Student: The target is a rhodanese domain-containing protein from Candidatus Thiomargarita nelsonii, with this sequence: MSKFCQRVVVLFLFASITACGGVKSDDLPEKQRTVLGLYLTAQEAYKLAKKGGNKIMFDVRTPAEAEKGSPRFAINVPILIREKEDNRVVFNTKFVPTIKEKLKKKGLNEQSVIIMISNEGKRSARAVNTLAKKEYQKVYNVVEGFIGWKKKNLPLSD

The starting binder is a nanobody: QVQLQESGGGLVQAGGSLRLSCAASRSNVNIYEINWYRQPPGMQRELVATIFSDGITDYADSVKGRFTISRDRARNTVYLQMNSLKPEDTGVYYCNAEGLNPKSYGDLDYWGQGTQVTVSS

Predicted starting complex, target first:
């Protein structure tokens, strides 16, 4: 029979091991949690995006933030935008259509691995949940956000 | 800085209704959404309803069709109308506002003190 780790069925996605690590929803502040429960550290996101293939990373911060520096491999698709008429910050109603357009342009689709990064993992959690409502299932939240990306000295876009 | 004050909680019988209010202080922070959370006894706080700055709303599945979030911009107040209340709706209800710092673009997160809602069977 098994060690106690073999009885942790919830961790089956990561092979039944006790030291499997991986970020779990219960370990996160509520604002970083997603309905899909898929998370990456900044380091893991970098390694995954670097491999290329059936993977894509989106920086969901504002364009102004992205202009000041962004994660390498990320495409900026803001979840929040500023309205021109009254200067309010609002949800980007074109977020999902824009994601679909960027996926198609890369030869990808809703079954592709999608990595969402924001500043602190909050806006990206919302981005994940927005896609989850459209039946996307392989969408990860970078819980450390761009703050964590910079602290680990991971590469920025040129 | 944003200060949030909830009101309207209390004891109500199952099937009854309550209206919660969240009064927000005025601020130059870019508030882009206001949320209602609830914390049932002995459980983690959970999102109940959201209203975005453009008026779009969203709800947890457990309250869809029973709860309505709305906003009165003149009073700078957000409401949660709770109809057909059930004992499982019992908990402390918190108002929450999320914004962006106008200079640093850092995430800002403000919470009220909470108001108790108790639904008796």
């Amino acid at each position: 029979m098994s060690k106690f780790c073999q009885r942790v069925v919830v961790l089956f996605l990561f092979a039944s091991i006790t030291a499997c690590g991986g970020v779990k929803s219960d370990d996160l502040p509520e604002k970083q949690r997603t309905v899909l429960g898929l998370y990456l550290t900044a380091q893991e996101a970098y390694k995954l995006a670097k491999k290329g293939g059936n993977k894509i990373m989106f920086d969901v911060r504002t364009p102004a933030e992205a202009e000041k520096g962004s994660p390498r491999f990320a495409i900026n698709v803001p979840i929040l935008i500023r309205e021109k008429e009254d200067n309010r910050v609002v949800f980007n109603t074109k977020f999902v259509p824009t994601i679909k357009e960027k996926l198609k342009k890369k030869g990808l689709n809703e079954q592709s691995v999608i990595i969402m990064i924001s500043n602190e993992g909050k806006r990206s959690a919302r981005a994940v949940n927005t896609l989850a409502k459209k039946e996307y299932q392989k969408v990860y939240n970078v819980v450390e956000g761009f703050i964590g990306w910079k602290k680990k000295n991971l590469p920025l876009s040129d | 800085q944003v200060q949030l004050q909830e009101s309207g909680g209390g004891l109500v019988q199952a099937g009854g209704s309550l209206r919660l209010s969240c009064a927000a202080s005025r601020s130059n922070v870019n508030i882009y959404e206001i949320n209602w959370y609830r914390q049932p006894p002995g459980m983690q706080r959970e999102l109940v309803a959201t209203i975005f700055s453009d008026g779009i709303t969203d709800y947890a599945d457990s309250v869809k069709g029973r709860f309505t979030i709305s906003r009165d911009r003149a009073r700078n107040t957000v409401y949660l109308q709770m109809n057909s209340l059930k004992p499982e709706d019992t908990g402390v209800y918190y108002c929450n506002a999320e914004g962006l710092n106008p200079k640093s673009y850092g995430d800002l997160d403000y919470w009220g003190q909470g108001t108790q809602v108790t639904v008796s069977s």

Where does it sit?

Tutor: On a site rich in positive charge, including the target's Lys31, Arg123 and Arg126, beside strands bearing Leu80 and Val89. All structures here are predicted, and every binding outcome is computed from them rather than measured. Each variant is compared with the best design so far, called the reference.

Student: With serine 53 to glycine and aspartate 107 to glutamate, does the nanobody keep, gain or lose binding?

Tutor: It is predicted to lose binding. In the reference, Ser53 in CDR2 hydrogen-bonds with target Arg88 and the Val89 backbone, while Asp107 in CDR3 forms a salt bridge with target Arg123. The variant has no reliable placement, and neither mutation can be blamed alone.

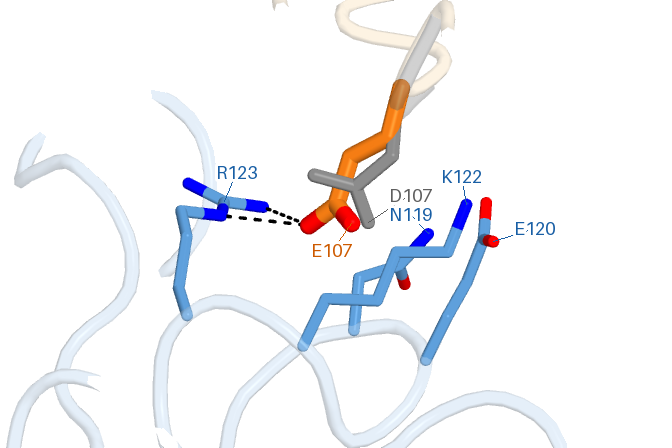
Aspartate 107 to glutamate, with the old side chain gray, the new one orange, and target Glu120, Lys122 and Arg123 blue. The close-ups each come from a single predicted structure, whose polar contacts are dashed; a bond that most other predictions lack is treated as absent in the text.

Student: True or false: tyrosine 32 to glutamine boosts affinity.

Tutor: False; predicted affinity falls sharply. This CDR1 ring rests against target Leu80 and Val89. Polar glutamine probably covers that hydrophobic patch poorly, though its own position is uncertain.

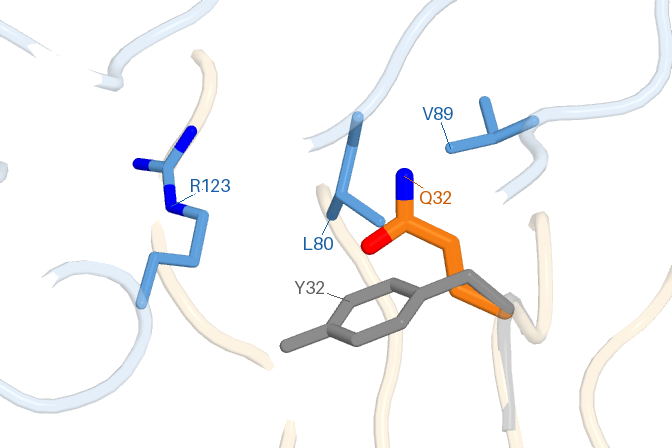
Tyrosine 32 to glutamine, laid onto the reference pose, near target Leu80 and Val89.

Student: Does phenylalanine 52 to tryptophan lose or gain affinity against the reference?

Tutor: It loses modelled affinity. Phe52 in CDR2 only grazes target Phe91 and Arg126. A larger ring may not fit, but the variant has no dependable pose to confirm that.

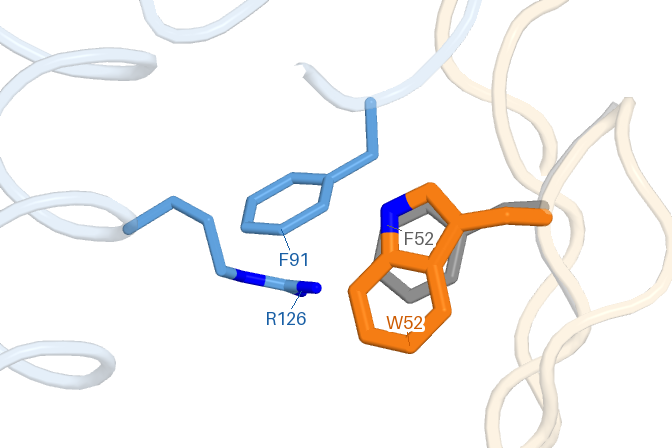
Phenylalanine 52 to tryptophan, beside target Phe91 and Arg126.

Student: Is leucine 100 to tyrosine expected to keep, gain or lose binding?

Tutor: It is expected to lose a great deal. Leu100 in CDR3 lies against target Arg123. Tyrosine may be too bulky there, although its contacts are unresolved.

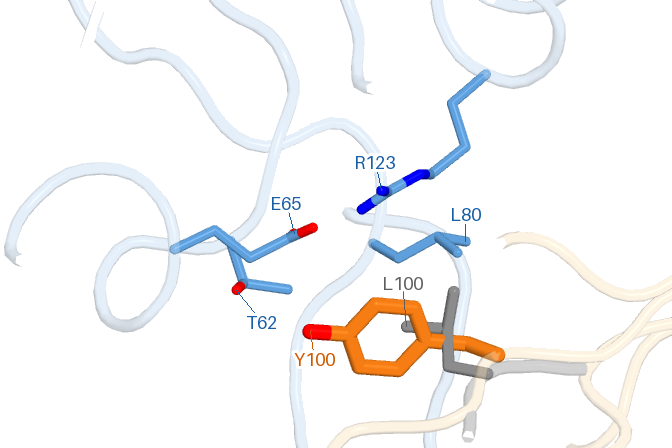
Leucine 100 to tyrosine, near target Leu80 and Arg123.

Student: True or false: glutamate 98 to arginine raises affinity.

Tutor: False; computed affinity goes down. Glu98 in CDR3 forms a salt bridge with target Lys31. Reversing the charge plausibly turns attraction into repulsion, and no convincing pose emerges.

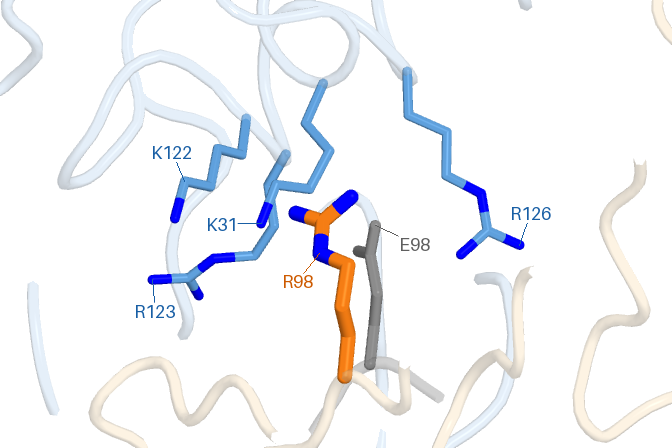
Glutamate 98 to arginine, among target Lys31, Lys122, Arg123 and Arg126.

Student: Does tyrosine 105 to phenylalanine lose or gain affinity?

Tutor: Neither, by prediction, so the starting design remains the reference. Either ring at this CDR3 position contacts target Ala64 and Glu65, suggesting the hydroxyl is dispensable. Framework contacts from Gln44 to target Arg33 and from Trp111 to target Lys31 vanish without evident cost.

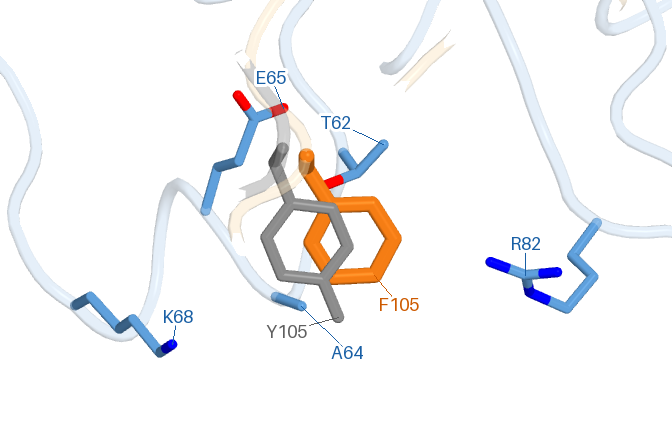
Tyrosine 105 to phenylalanine, beside target Ala64 and Glu65.

Student: With aspartate 54 to asparagine and glycine 55 to aspartate, is binding kept, gained or lost?

Tutor: A gain is predicted, and this becomes the reference. Asp54 in CDR2 only brushes the target, whereas Asn54 settles against target Val90 and hydrogen-bonds to the Phe91 backbone. Binder position 55 makes no lasting contact either way. A neutral amide may suit that strand better, but the mutations come together, so neither earns sole credit.

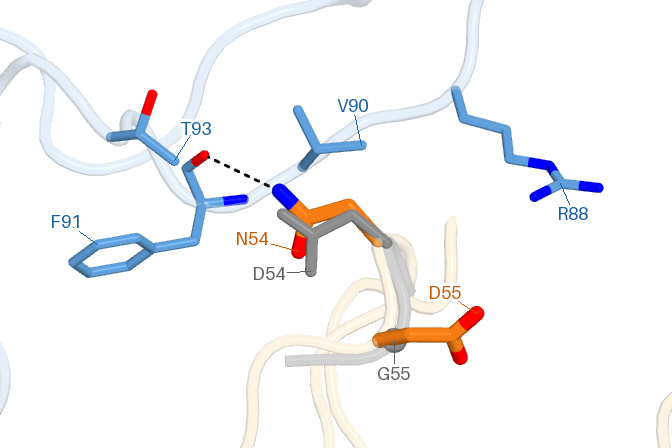
Aspartate 54 to asparagine and glycine 55 to aspartate, near target Val90 and Phe91.

Student: True or false: serine 53 to glutamate with aspartate 109 to glycine boosts affinity.

Tutor: False; predicted affinity drops steeply. In the reference, Ser53 hydrogen-bonds to the backbone of target Val89, and Asp109 in CDR3 pairs with target Lys31. Both links are probably disrupted, though the variant cannot be placed reliably.

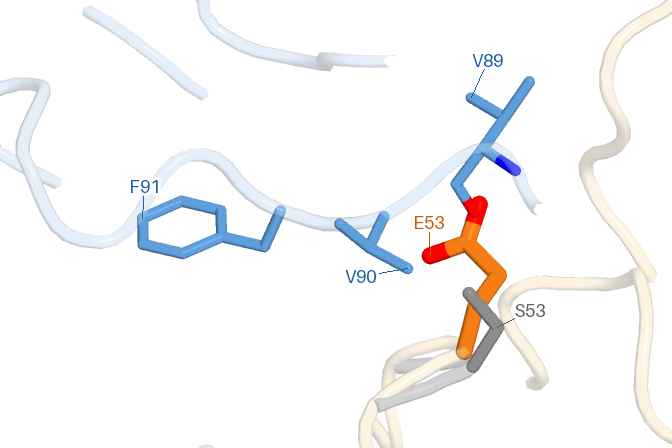
Serine 53 to glutamate, laid onto the reference pose, beside target Val89, Val90 and Phe91.

Student: Does tyrosine 105 to glycine lose or gain affinity?

Tutor: Neither is predicted, and the reference stands. The ring's packing on target Ala64 and Glu65 gives way to glancing contacts, so it seems to contribute little. Binder Phe52 also leaves target Arg126, and binder Asn54 loses its hydrogen bond, suggesting neither contact is essential.

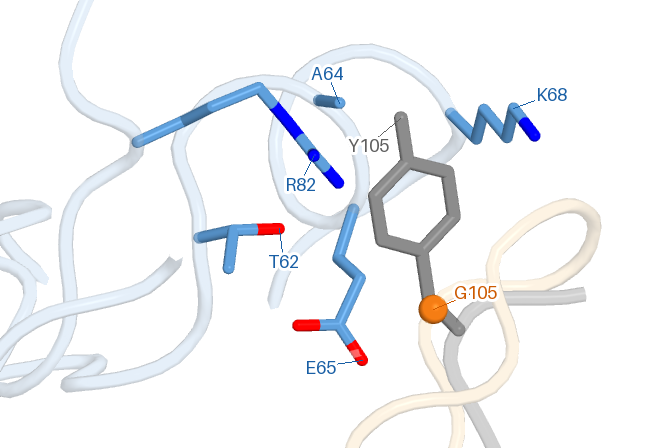
Tyrosine 105 to glycine, beside target Ala64 and Glu65.

Student: Should threonine 50 to lysine keep, gain or lose binding?

Tutor: It is expected to keep it, and is not carried forward. Thr50 in CDR2 hydrogen-bonds to target Arg126, whereas lysine puts a like charge beside it. The same Phe52 and Asn54 contacts disappear, but binder Glu98 gains a salt bridge to that arginine, perhaps compensating.

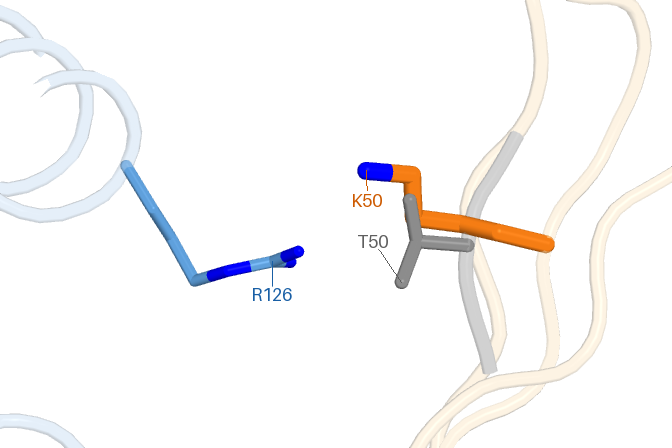
Threonine 50 to lysine, beside target Arg126.

Student: True or false: glycine 106 to arginine raises affinity.

Tutor: True, modelled affinity goes up, making this the reference. Gly106 in CDR3 skims target Asn119, and arginine only skims target Glu120, though their opposite charges may help. The benefit could be indirect: hydrogen bonds appear from binder Tyr37 to target Lys31 and from the binder's Asp107 backbone to target Glu120, while binder Tyr105 leaves target Ala64.

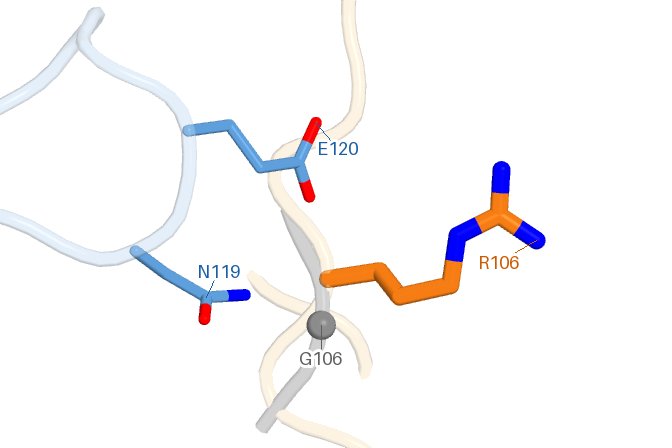
Glycine 106 to arginine, near target Asn119 and Glu120.

Student: Does aspartate 109 to alanine lose or gain affinity?

Tutor: It loses heavily in the prediction. The salt bridge to target Lys31 disappears, and alanine makes no stable contact. Binder Tyr105 regains target Ala64, but that apparently cannot replace the charge pair.

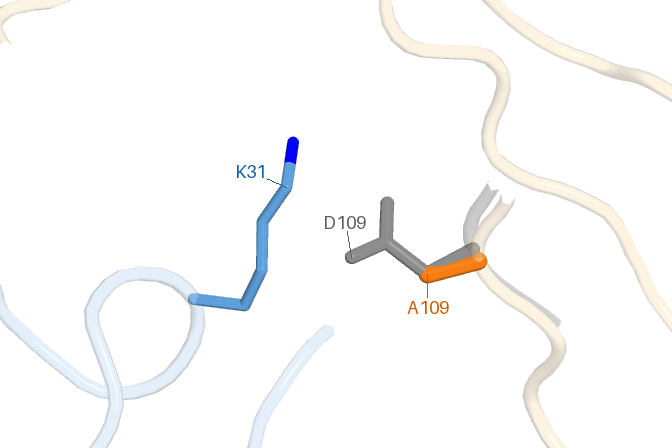
Aspartate 109 to alanine, near target Lys31.

Student: Does tyrosine 32 to leucine keep, gain or lose binding?

Tutor: A large loss is predicted, with no trustworthy pose. Since leucine and glutamine both fare badly, the target's Leu80 and Val89 patch seems to need something of tyrosine's size and shape, beyond mere hydrophobicity.

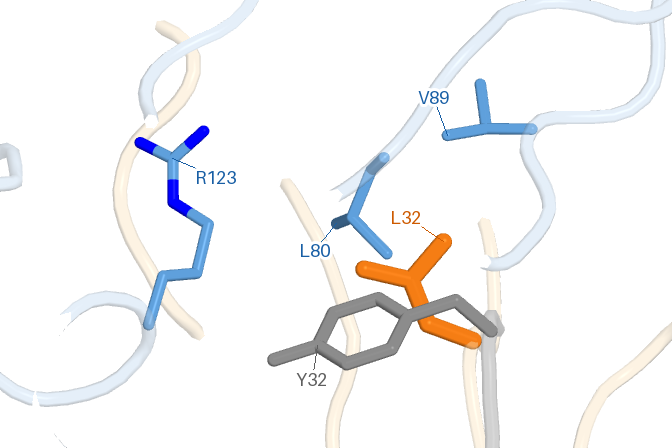
Tyrosine 32 to leucine, near target Leu80 and Val89.

Student: True or false: glutamate 33 to arginine with leucine 100 to valine boosts affinity.

Tutor: False; computed affinity falls sharply. Glu33 in CDR1 forms a salt bridge with target Arg126. Arginine still touches that residue, but brings positive charge close to it and to target Lys31. Meanwhile, the shorter Val100 gives up packing on target Arg123 and just grazes target Leu80. Either mutation could be responsible.

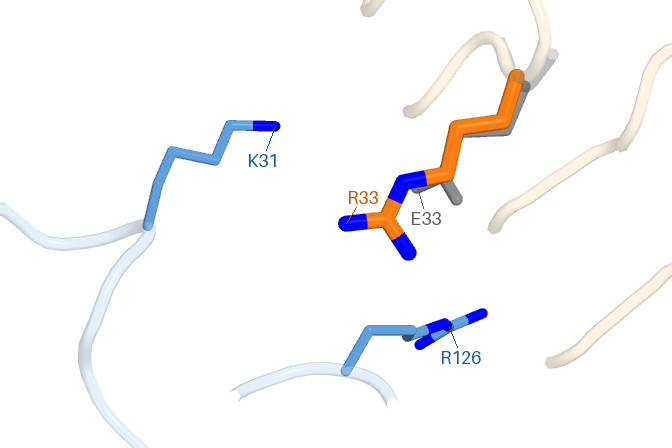
Glutamate 33 to arginine, near target Lys31 and Arg126.

Student: Does glycine 99 to serine with arginine 106 to glycine lose or gain affinity?

Tutor: Neither, as modelled, so the reference keeps Gly99 and Arg106. Binder position 99 has no stable contact before or after, and 106 stays marginal. Binder Thr50 and Asp58 gain contacts with target Arg126, which may offset removing the arginine; Arg106 does not look indispensable.

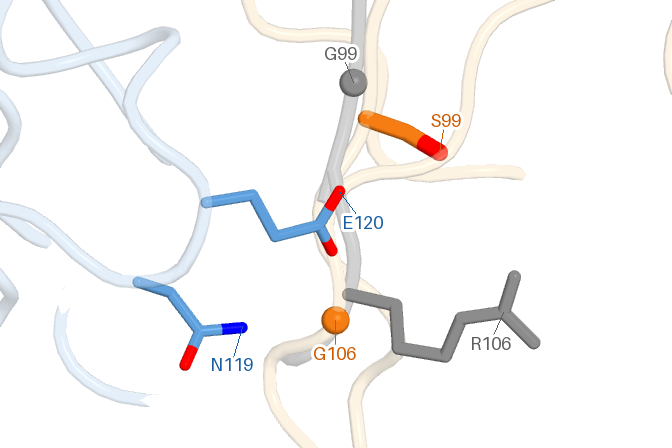
Arginine 106 to glycine and glycine 99 to serine, with target Asn119 and Glu120.

Student: Is valine 29 to asparagine expected to keep, gain or lose binding?

Tutor: It is expected to gain, and becomes the reference. Val29 in CDR1 has no lasting contact, but asparagine hydrogen-bonds to the backbone of target Asp86, lies against target Arg88 and pairs backbone to backbone with target Val89. Its amide plausibly helps seat the loop along this strand. Among other shifts, binder Asn30 trades packing on target Val89 for a hydrogen bond to target Arg82.

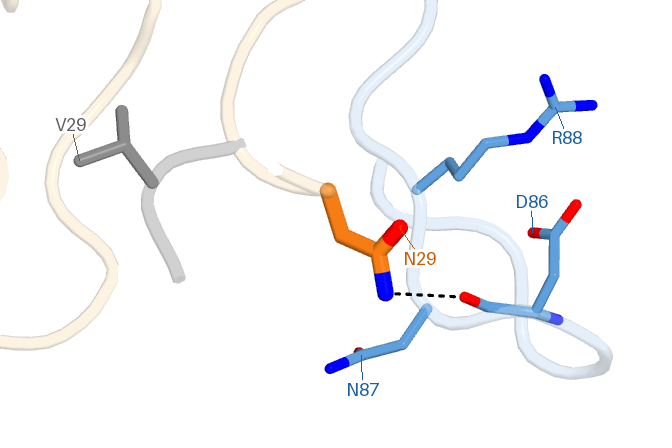
Valine 29 to asparagine, with the old binder laid onto the new pose, beside target Asp86, Asn87 and Arg88.

Student: True or false: glycine 99 to arginine raises affinity.

Tutor: True, predicted affinity goes up, and the mutation is kept. Neither residue at this CDR3 position touches the target steadily, so direct contacts do not explain it. Elsewhere, binder Tyr37, Gln44 and Asn54 gain contacts with target Lys31, Asp26 and Val90, respectively, while binder Tyr32 and Glu98 lose theirs with target Phe91 and Lys122.

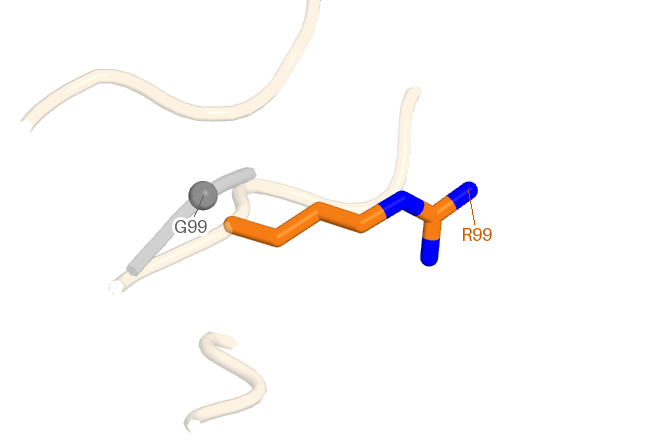
Glycine 99 to arginine, with no target residue close enough to draw.

Student: Which design is best overall?

Tutor: This last reference, carrying Asn29, Asn54, Asp55, Arg99 and Arg106. Its modelled interface is confident, and it is predicted to bind far better than the start. Its sequence is: QVQLQESGGGLVQAGGSLRLSCAASRSNNNIYEINWYRQPPGMQRELVATIFSNDITDYADSVKGRFTISRDRARNTVYLQMNSLKPEDTGVYYCNAERLNPKSYRDLDYWGQGTQVTVSS

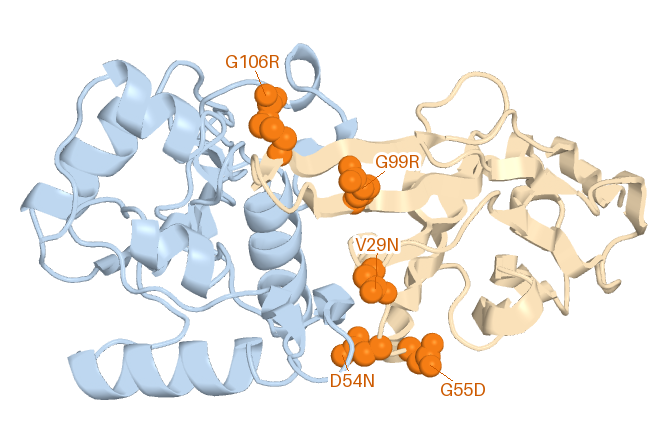
The final complex, with the target pale blue, the binder pale orange and side chains that differ from the start as orange spheres.

Student: What does this target want from a binder?

Tutor: The predictions favor acidic side chains facing its positive charges: binder Glu33 at target Arg126, Glu98 at target Lys31 and Asp107 at target Arg123, though of these only Glu98 is mutated alone. They also strongly favor keeping binder Asp109, even though its salt bridge is not among the final design's contacts.

Along the target's strands, they favor binder Tyr32 over the hydrophobic patch, and compact polar residues that reach the target's backbone: Asn29 most clearly, with Ser53 and Asn54 less certain. Arginines at binder positions 99 and 106 are favored for less obvious reasons, with Arg106 pairing with target Glu120 in the final model. Binder positions 50 and 105 tolerate the changes tried.

The predictions argue against reversing or removing those acidic charges, replacing Tyr32 with a smaller nonaromatic residue, or enlarging the binder's Phe52 or Leu100.